Designing a nanobody against a tyrosine phosphatase domain

The target is Tyrosine specific protein phosphatases domain-containing protein, from Ammoniphilus.

Target sequence: MDRVKYNTLIPARIYIGSENDAQDMVDIAQCDVIIDLREEATRPSFSSENSRWIHIPLKDHITGQEALVREAIRTVTELYHQDKKIGIHCASGVCRTATIAIGVLIELKICKKMKEALEFVEMSRKQTALHPSLKKTLQNLYK

Starting nanobody, numbered sequentially along the chain: EVQLVESGGGVVQPGGSLRLSCVASRIDISNNLMAWYRQTPGNQRDWLATILTDGYTAYADSVKGRFTVSRDNAKNTVYLQMNSLRPEDTALYYCRDLLNDYWGQGTLVTVSS

Structure prediction before any mutation:
Amino acid sequence: MDRVKYNTLIPARIYIGSENDAQDMVDIAQCDVIIDLREEATRPSFSSENSRWIHIPLKDHITGQEALVREAIRTVTELYHQDKKIGIHCASGVCRTATIAIGVLIELKICKKMKEALEFVEMSRKQTALHPSLKKTLQNLYK
Amino acid sequence: EVQLVESGGGVVQPGGSLRLSCVASRIDISNNLMAWYRQTPGNQRDWLATILTDGYTAYADSVKGRFTVSRDNAKNTVYLQMNSLRPEDTALYYCRDLLNDYWGQGTLVTVSS
């Protein structure tokens, strides 16, 4: 049995996964901050006295969310520059999580454009399935 | 020390309205993601509404159409306008600066005949 099902986006710095991975990102990856992208959630999917829950309520499969996506990407990049260890998840970790991961890779200048960043995220987490609605949202942000 | 102070809670009848305020001191919240939560006894805090730095707002399903979050950066203040209040809205209401992880101490809202 695999101990963890979250994946590494940036070693020792950024991890990505599903809502079921949140506790492992706290306990095993030792993330300081968990970015929860589930609009459907009102509470964290982990328990910890030391890890911060940051909720950015992104809807799955919906267009027109540029403001939320921009804020999530900005939040992750600011925390990254503060030397925080960050976990990012939505429900399944395949669409909303990938959307933010793509933007973060571009903003950190690890990838230059969306195609490269998507391939990077797919290599980190093979179940990645970016829906056209959130792909369009990213295209509007990174034309 | 940084403080977030909620006010505007009170007793109101069902169908009534209240406006909550969250005034920040010793931190400038104009560039911060801010949110409102509420808590009933014996339960975790529930997220209600978020306001982004550019004014974009998002709401939990339970309060959509009834609650409105806004901010006044000149007054370093975030508001929660609560309309069409119901008995289940009775709770302690908190504001939070998400990036710096500051919480207020809460303001009590009681909805009862």

All structures and binding effects described here are computed, not measured.

What happens when the starting nanobody takes Arg96Lys and Asp101Trp in CDR3? Arg96 hydrogen-bonds to the backbone of target Trp53, and Asp101 rests against target Arg52. The pair is predicted to impair binding greatly, so the starting design remains the baseline. No reliable complex emerges, leaving no contacts to explain why.

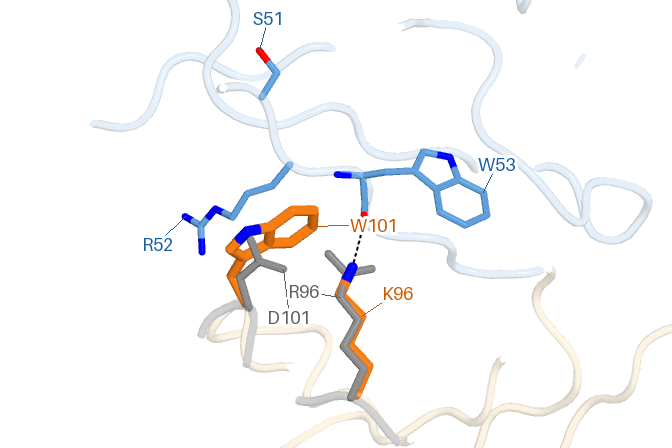
Arg96Lys and Asp101Trp near target Arg52 and Trp53, with old side chains gray, new ones orange and target residues blue. The close-ups each come from a single predicted structure, whose polar contacts are dashed; a bond that most other predictions lack is treated as absent in the text.

How do Arg96Met and Leu99Ile fare? Arg96 bonds to target Trp53, while Leu99, also in CDR3, makes a backbone hydrogen bond to target Arg52 and touches target Leu79. This variant ranks lower and is dropped. Met96 lies against Arg52 without the Trp53 bond, and Ile99 keeps its backbone bond but leaves Leu79. The nanobody also shifts, losing framework contacts with target Thr42 and Arg43, which may add to the cost.

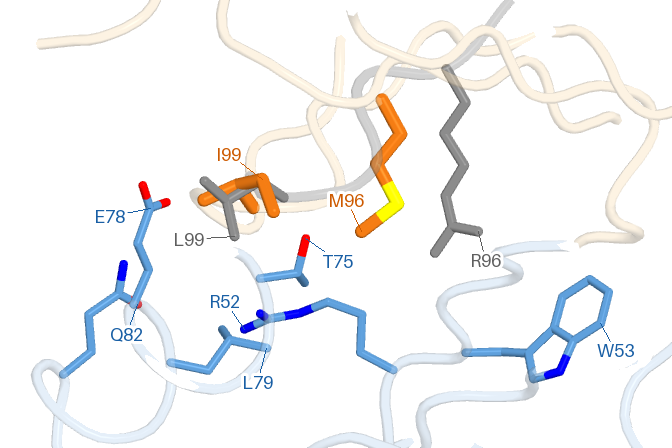
Arg96Met and Leu99Ile with target Arg52, Trp53 and Leu79.

What about Leu52Ala and Tyr59Arg in CDR2, together with Asp101Trp? Leu52 sits against Ala67, Leu68 and Glu71 on a target helix, Tyr59 has no steady partner, and Asp101 meets target Arg52. The set is predicted to be beneficial and becomes the baseline. Ala52 touches only Leu68, Arg59 grazes target Glu39, and Trp101 lies on Arg52. Binder Leu33, Trp47 and Thr50 gain contacts, though binder Arg96 loses its hydrogen bond. A smaller residue at 52 may let its neighbours settle closer, but no replacement is isolated.

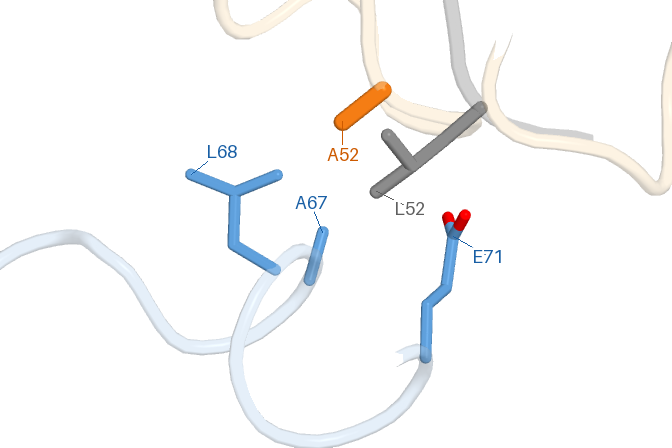
Leu52Ala with target Ala67, Leu68 and Glu71.

What follows from Asn31Leu in CDR1 with Thr53Val and Arg59Tyr in CDR2? Asn31 makes a backbone hydrogen bond to target Arg74, Thr53 hydrogen-bonds to target Glu71, and Arg59 brushes target Glu39. The result ranks lower, and the baseline stays. Leu31 only skims Glu71 and Arg74, Val53 touches Glu71 without bonding, and Tyr59 remains marginal. Lost hydrogen bonds are a plausible cause, since valine lacks threonine's hydroxyl.

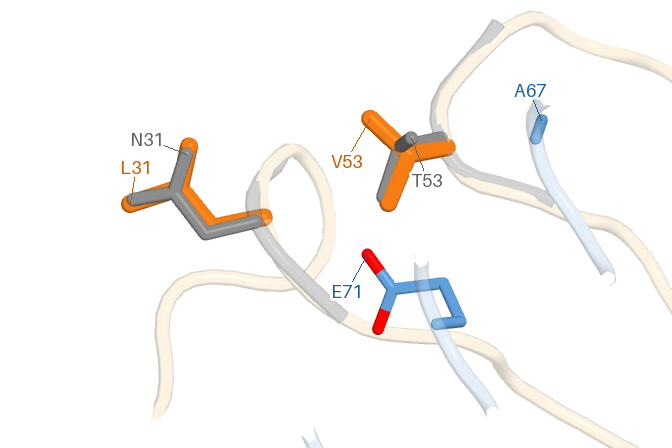
Thr53Val and Asn31Leu with target Ala67 and Glu71.

How does the baseline respond to Asn32His, Arg96Ser and Trp101Asn? Asn32 in CDR1 just reaches target Glu71, Arg96 currently has no stable contact, and Trp101 leans on target Arg52. The combination is predicted to be neutral and is not kept. His32 and Ser96 find no steady partner, and Asn101 still meets Arg52. Binder Leu98 gains a backbone hydrogen bond to Arg52 while binder Thr53 lets go of Glu71, so gains and losses may cancel.

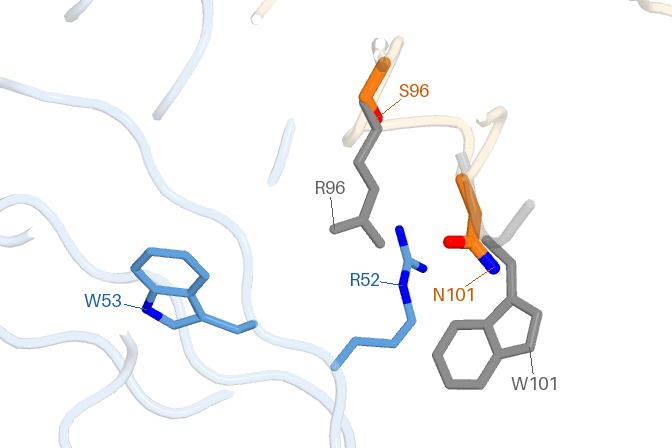
Trp101Asn and Arg96Ser beside target Arg52 and Trp53.

What do Asn31Glu, Thr50Met and Tyr56Gln do? Asn31 bonds to target Arg74, and in CDR2, Thr50 contacts target Pro57 while Tyr56 covers target Gln65 and Leu68. They are predicted to be strongly deleterious and are discarded. No dependable binding pose is found. Methionine may crowd Pro57, or glutamine may poorly replace the broad aromatic ring.

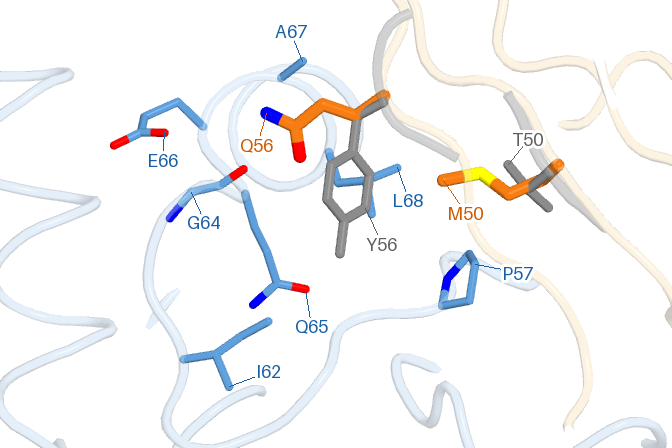
Tyr56Gln and Thr50Met laid onto the baseline pose, with target Pro57, Gln65 and Leu68.

Where do Thr50Val, Asp54Arg and Leu98Phe lead? Thr50 touches target Pro57, Asp54 in CDR2 touches target Ala67, and Leu98 in CDR3 nestles among target Ile54, Ile56 and Thr75. The variant ranks far lower, so none is retained. It cannot be placed on the target with confidence. The extra bulk at 54 or 98 is a possible cause.

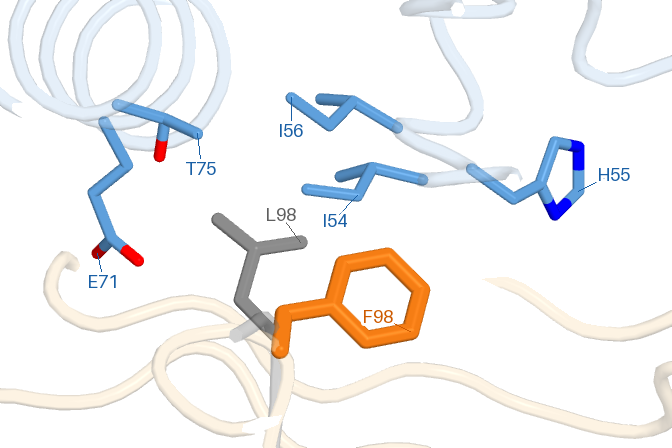
Leu98Phe laid onto the baseline pose, with target Ile54, Ile56 and Thr75.

What is the effect of Asn32Trp with Thr50Phe? Asn32 lightly contacts target Glu71, and Thr50 lies against target Pro57. These aromatic replacements are predicted to impair binding severely and are set aside. There is no trustworthy complex to inspect. Every trial replacing Thr50 has gone this way, which suggests a tight fit there, although other replacements always accompany it.

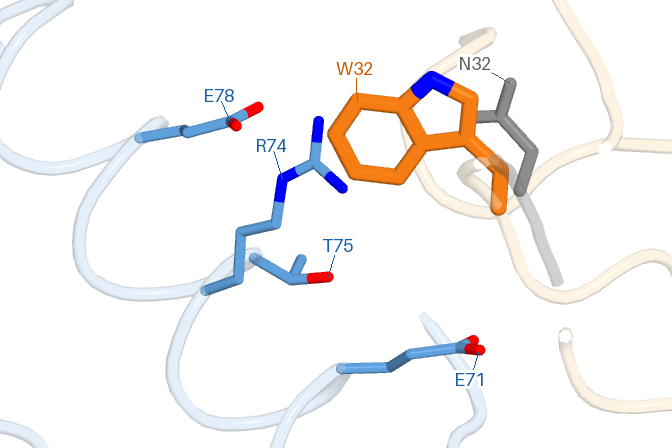
Asn32Trp with target Glu71, Arg74 and Thr75.

How do Leu33Trp, Ala52Leu and Tyr56Lys compare with the baseline? All three old residues touch target Leu68, with Leu33 of CDR1 also reaching target Glu71 and Tyr56 reaching target Gln65. The trio ranks much lower and is dropped. Its binding geometry is unresolved, but enlarging two side chains that share Leu68 could overfill the space beside the helix.

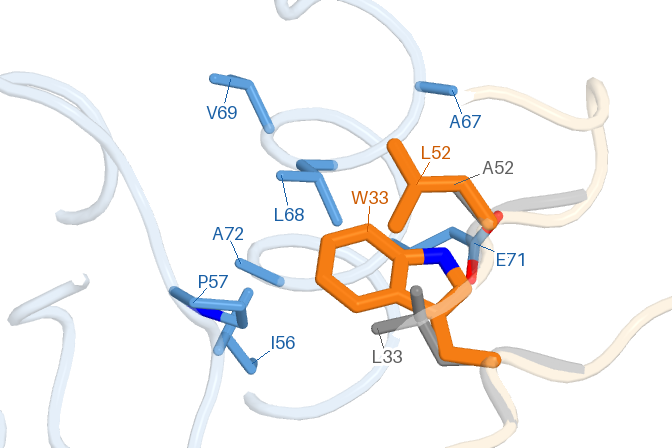
Leu33Trp and Ala52Leu laid onto the baseline pose, with target Ala67, Leu68 and Glu71.

What if the nanobody carries Leu33Lys, Leu98Val and Leu99Asp? Leu33 contacts target Leu68 and Glu71, Leu98 contacts target Ile54, Ile56 and Thr75, and Leu99 has its backbone bond to target Arg52. The change is predicted to be highly deleterious, and the baseline holds. No convincing pose appears. Placing new charges near largely nonpolar surface may be costly, because they must shed water.

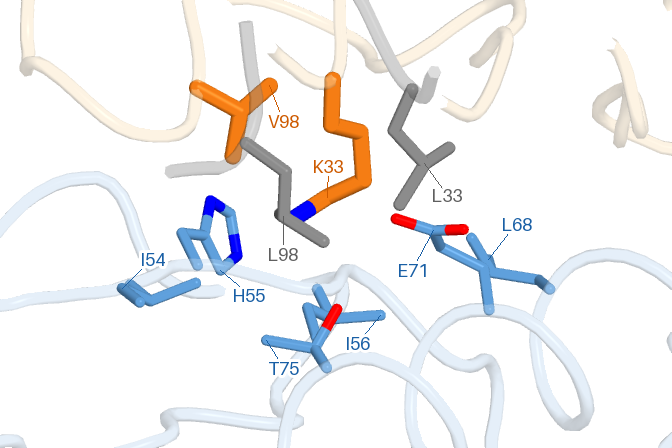
Leu33Lys and Leu98Val with target Ile54, Ile56 and Leu68.

What does Leu98Glu do alone? The leucine sits against target Ile54 and Ile56 on a strand and Thr75 on the helix. This replacement is predicted to improve binding and joins the baseline. Glu98 lies against target His55 and hydrogen-bonds to its backbone. Binder Arg96 regains its bond to target Trp53, and binder Leu99 reaches Ile56, though some contacts with target Glu71 go. The carboxylate probably satisfies an exposed backbone amide on the strand while the neighbouring leucine takes over the nonpolar contact.

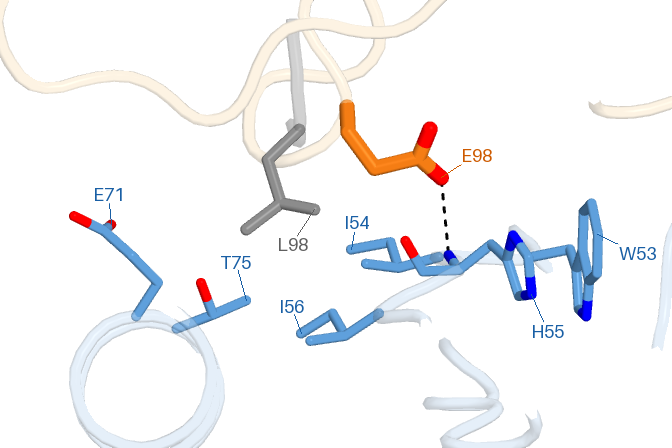
Leu98Glu with target Ile54, His55 and Ile56.

What comes of Tyr56Leu, Glu98Val and Trp101Glu? Tyr56 rests on target Gln65 and Leu68, Glu98 bonds to target His55, and Trp101 meets target Arg52. The variant ranks lower and is not adopted. Leu56 and Glu101 keep the same partners, but Val98 only grazes target Ile54 and His55, and binder Leu99 leaves target Ile56. Losing the bond to the strand is a likely contributor, though the other replacements may matter too.

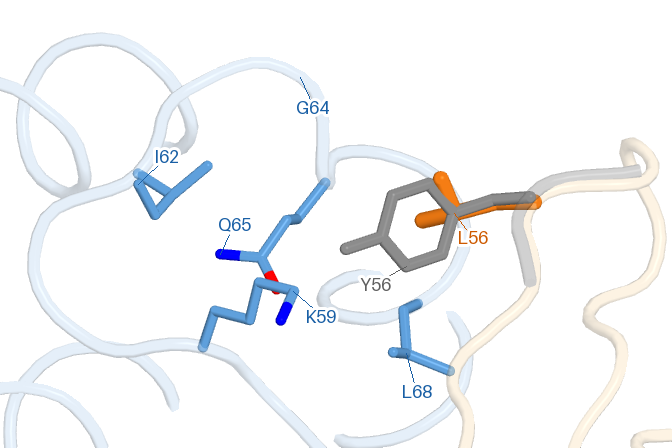
Tyr56Leu with target Gln65 and Leu68.

How do Asn31Leu, Leu33His and Glu98Leu perform? The old residues engage target Arg74, Leu68 and His55, respectively. Together the replacements are predicted to impair binding sharply, leaving the baseline unchanged. The complex is too uncertain to read. Undoing the favourable glutamate probably costs something, and a polar histidine may suit Leu68 poorly.

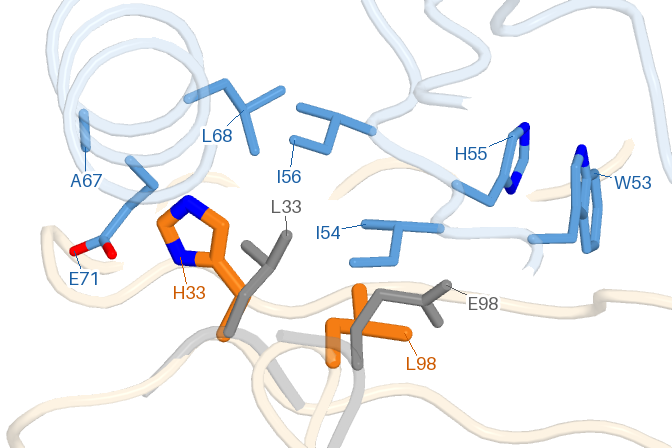
Glu98Leu and Leu33His laid onto the baseline pose, with target His55, Ile56 and Leu68.

What about Asn32Ser by itself? Asn32 has no persistent target contact in this baseline. The variant ranks about the same, so asparagine stays. Ser32 finds no steady partner either, which suggests that a small polar side chain here contributes little to the interface.

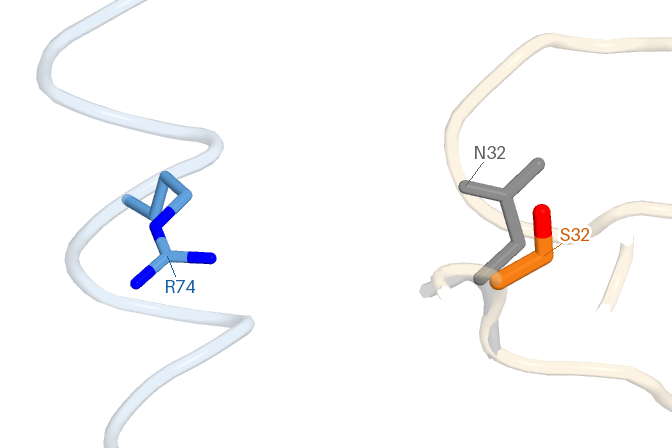
Asn32Ser with target Arg74.

And Asp54Tyr by itself? Asp54 sits against Ala67 of the target helix. The replacement is predicted to be strongly deleterious and is rejected. Tyr54 merely brushes target Arg70. Despite some gains elsewhere, binder Leu33 and Ala52 lose target Leu68, and binder Glu98 no longer lies against target His55. The large ring seems not to fit beside Ala67, disturbing contacts well beyond its own position.

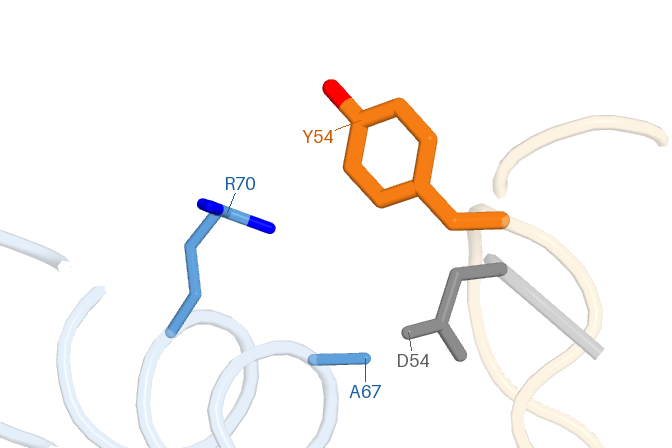
Asp54Tyr with target Ala67 and Arg70.

What happens with Asn32Arg, Leu33Trp and Trp101Arg? Asn32 lacks a steady partner, Leu33 touches target Leu68, and Trp101 lies on target Arg52. This design ranks far lower and is not carried forward. No reliable pose is obtained. Tryptophan at 33 may be too large, and arginine at 101 may be repelled by Arg52.

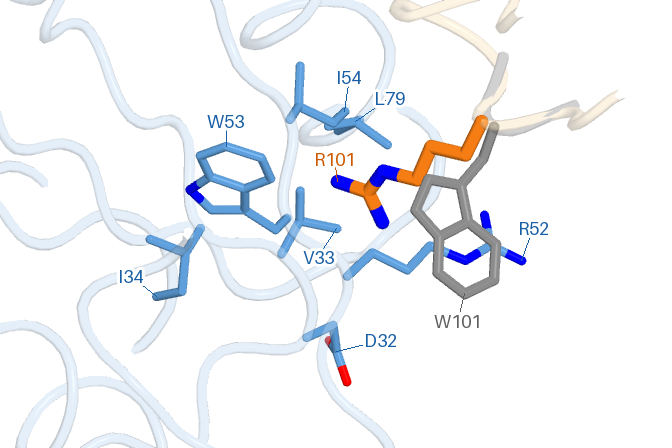
Trp101Arg laid onto the baseline pose, with target Arg52, Trp53 and Ile54.

How do Arg59Tyr and Arg96Lys turn out? Arg59 makes glancing contact with target Glu39, and Arg96 hydrogen-bonds to the backbone of target Trp53. The pair ranks higher and becomes the baseline. Tyr59 and Lys96 make the same contacts as their predecessors, so the contacts do not explain the gain. Lys96 and Trp101 ranked far lower in the first trial, when 52 and 98 were both leucine, so their value appears to depend on context.

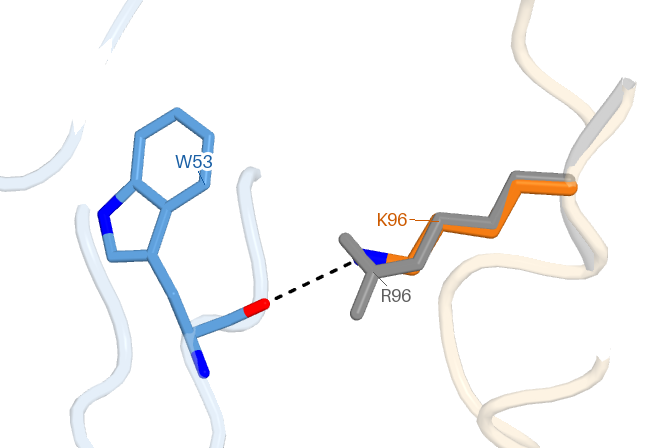
Arg96Lys with target Trp53.

This baseline is the best design overall and ranks far higher than the start, with a confidently predicted interface. It carries Leu52Ala, Arg96Lys, Leu98Glu and Asp101Trp, with position 59 back to tyrosine.

Final sequence: EVQLVESGGGVVQPGGSLRLSCVASRIDISNNLMAWYRQTPGNQRDWLATIATDGYTAYADSVKGRFTVSRDNAKNTVYLQMNSLRPEDTALYYCKDELNWYWGQGTLVTVSS

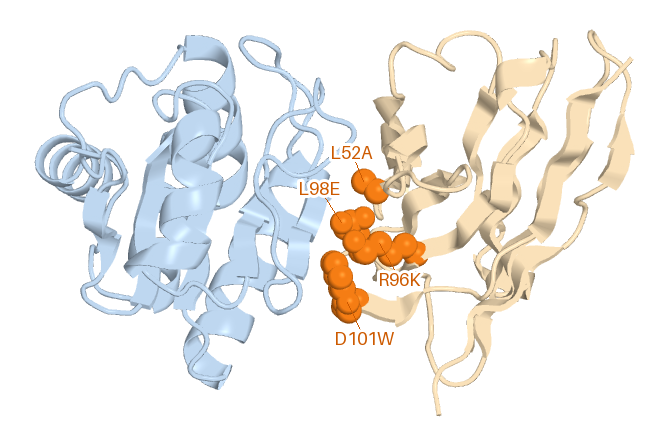
The whole final complex, with the target pale blue, the nanobody pale orange and side chains that differ from the start as orange spheres.

Along the target strand from Arg52 to Ile56, the predictions favor a CDR3 that combines hydrogen bonds to the backbone with nonpolar cover. Binder Glu98, bonding to target His55, has the clearest support because it is tested alone. Binder Lys96 bonds to target Trp53, binder Leu99 covers target Ile56 and Thr75, and binder Trp101 spans target Arg52 to Ile54, although tryptophan is not shown to be essential.

Around Leu68 of the target helix, the predictions favor a binder with medium-sized nonpolar Leu33, small Ala52 and aromatic Tyr56. Nearby, they favor the hydroxyl of Thr53 for target Glu71, compact Asp54 for target Ala67 and small Thr50 for target Pro57. The framework also contributes, though it is never varied: Asp46 forms a salt bridge with target Arg43, and Trp47 lies across target Thr42, His55 and Pro57.

The predictions argue against a bulky residue at binder position 54 and against giving up Glu98. Less certainly, since the evidence comes from combined replacements, they disfavor large or polar residues at 33, replacing Thr50, and a positive charge at 101 facing target Arg52.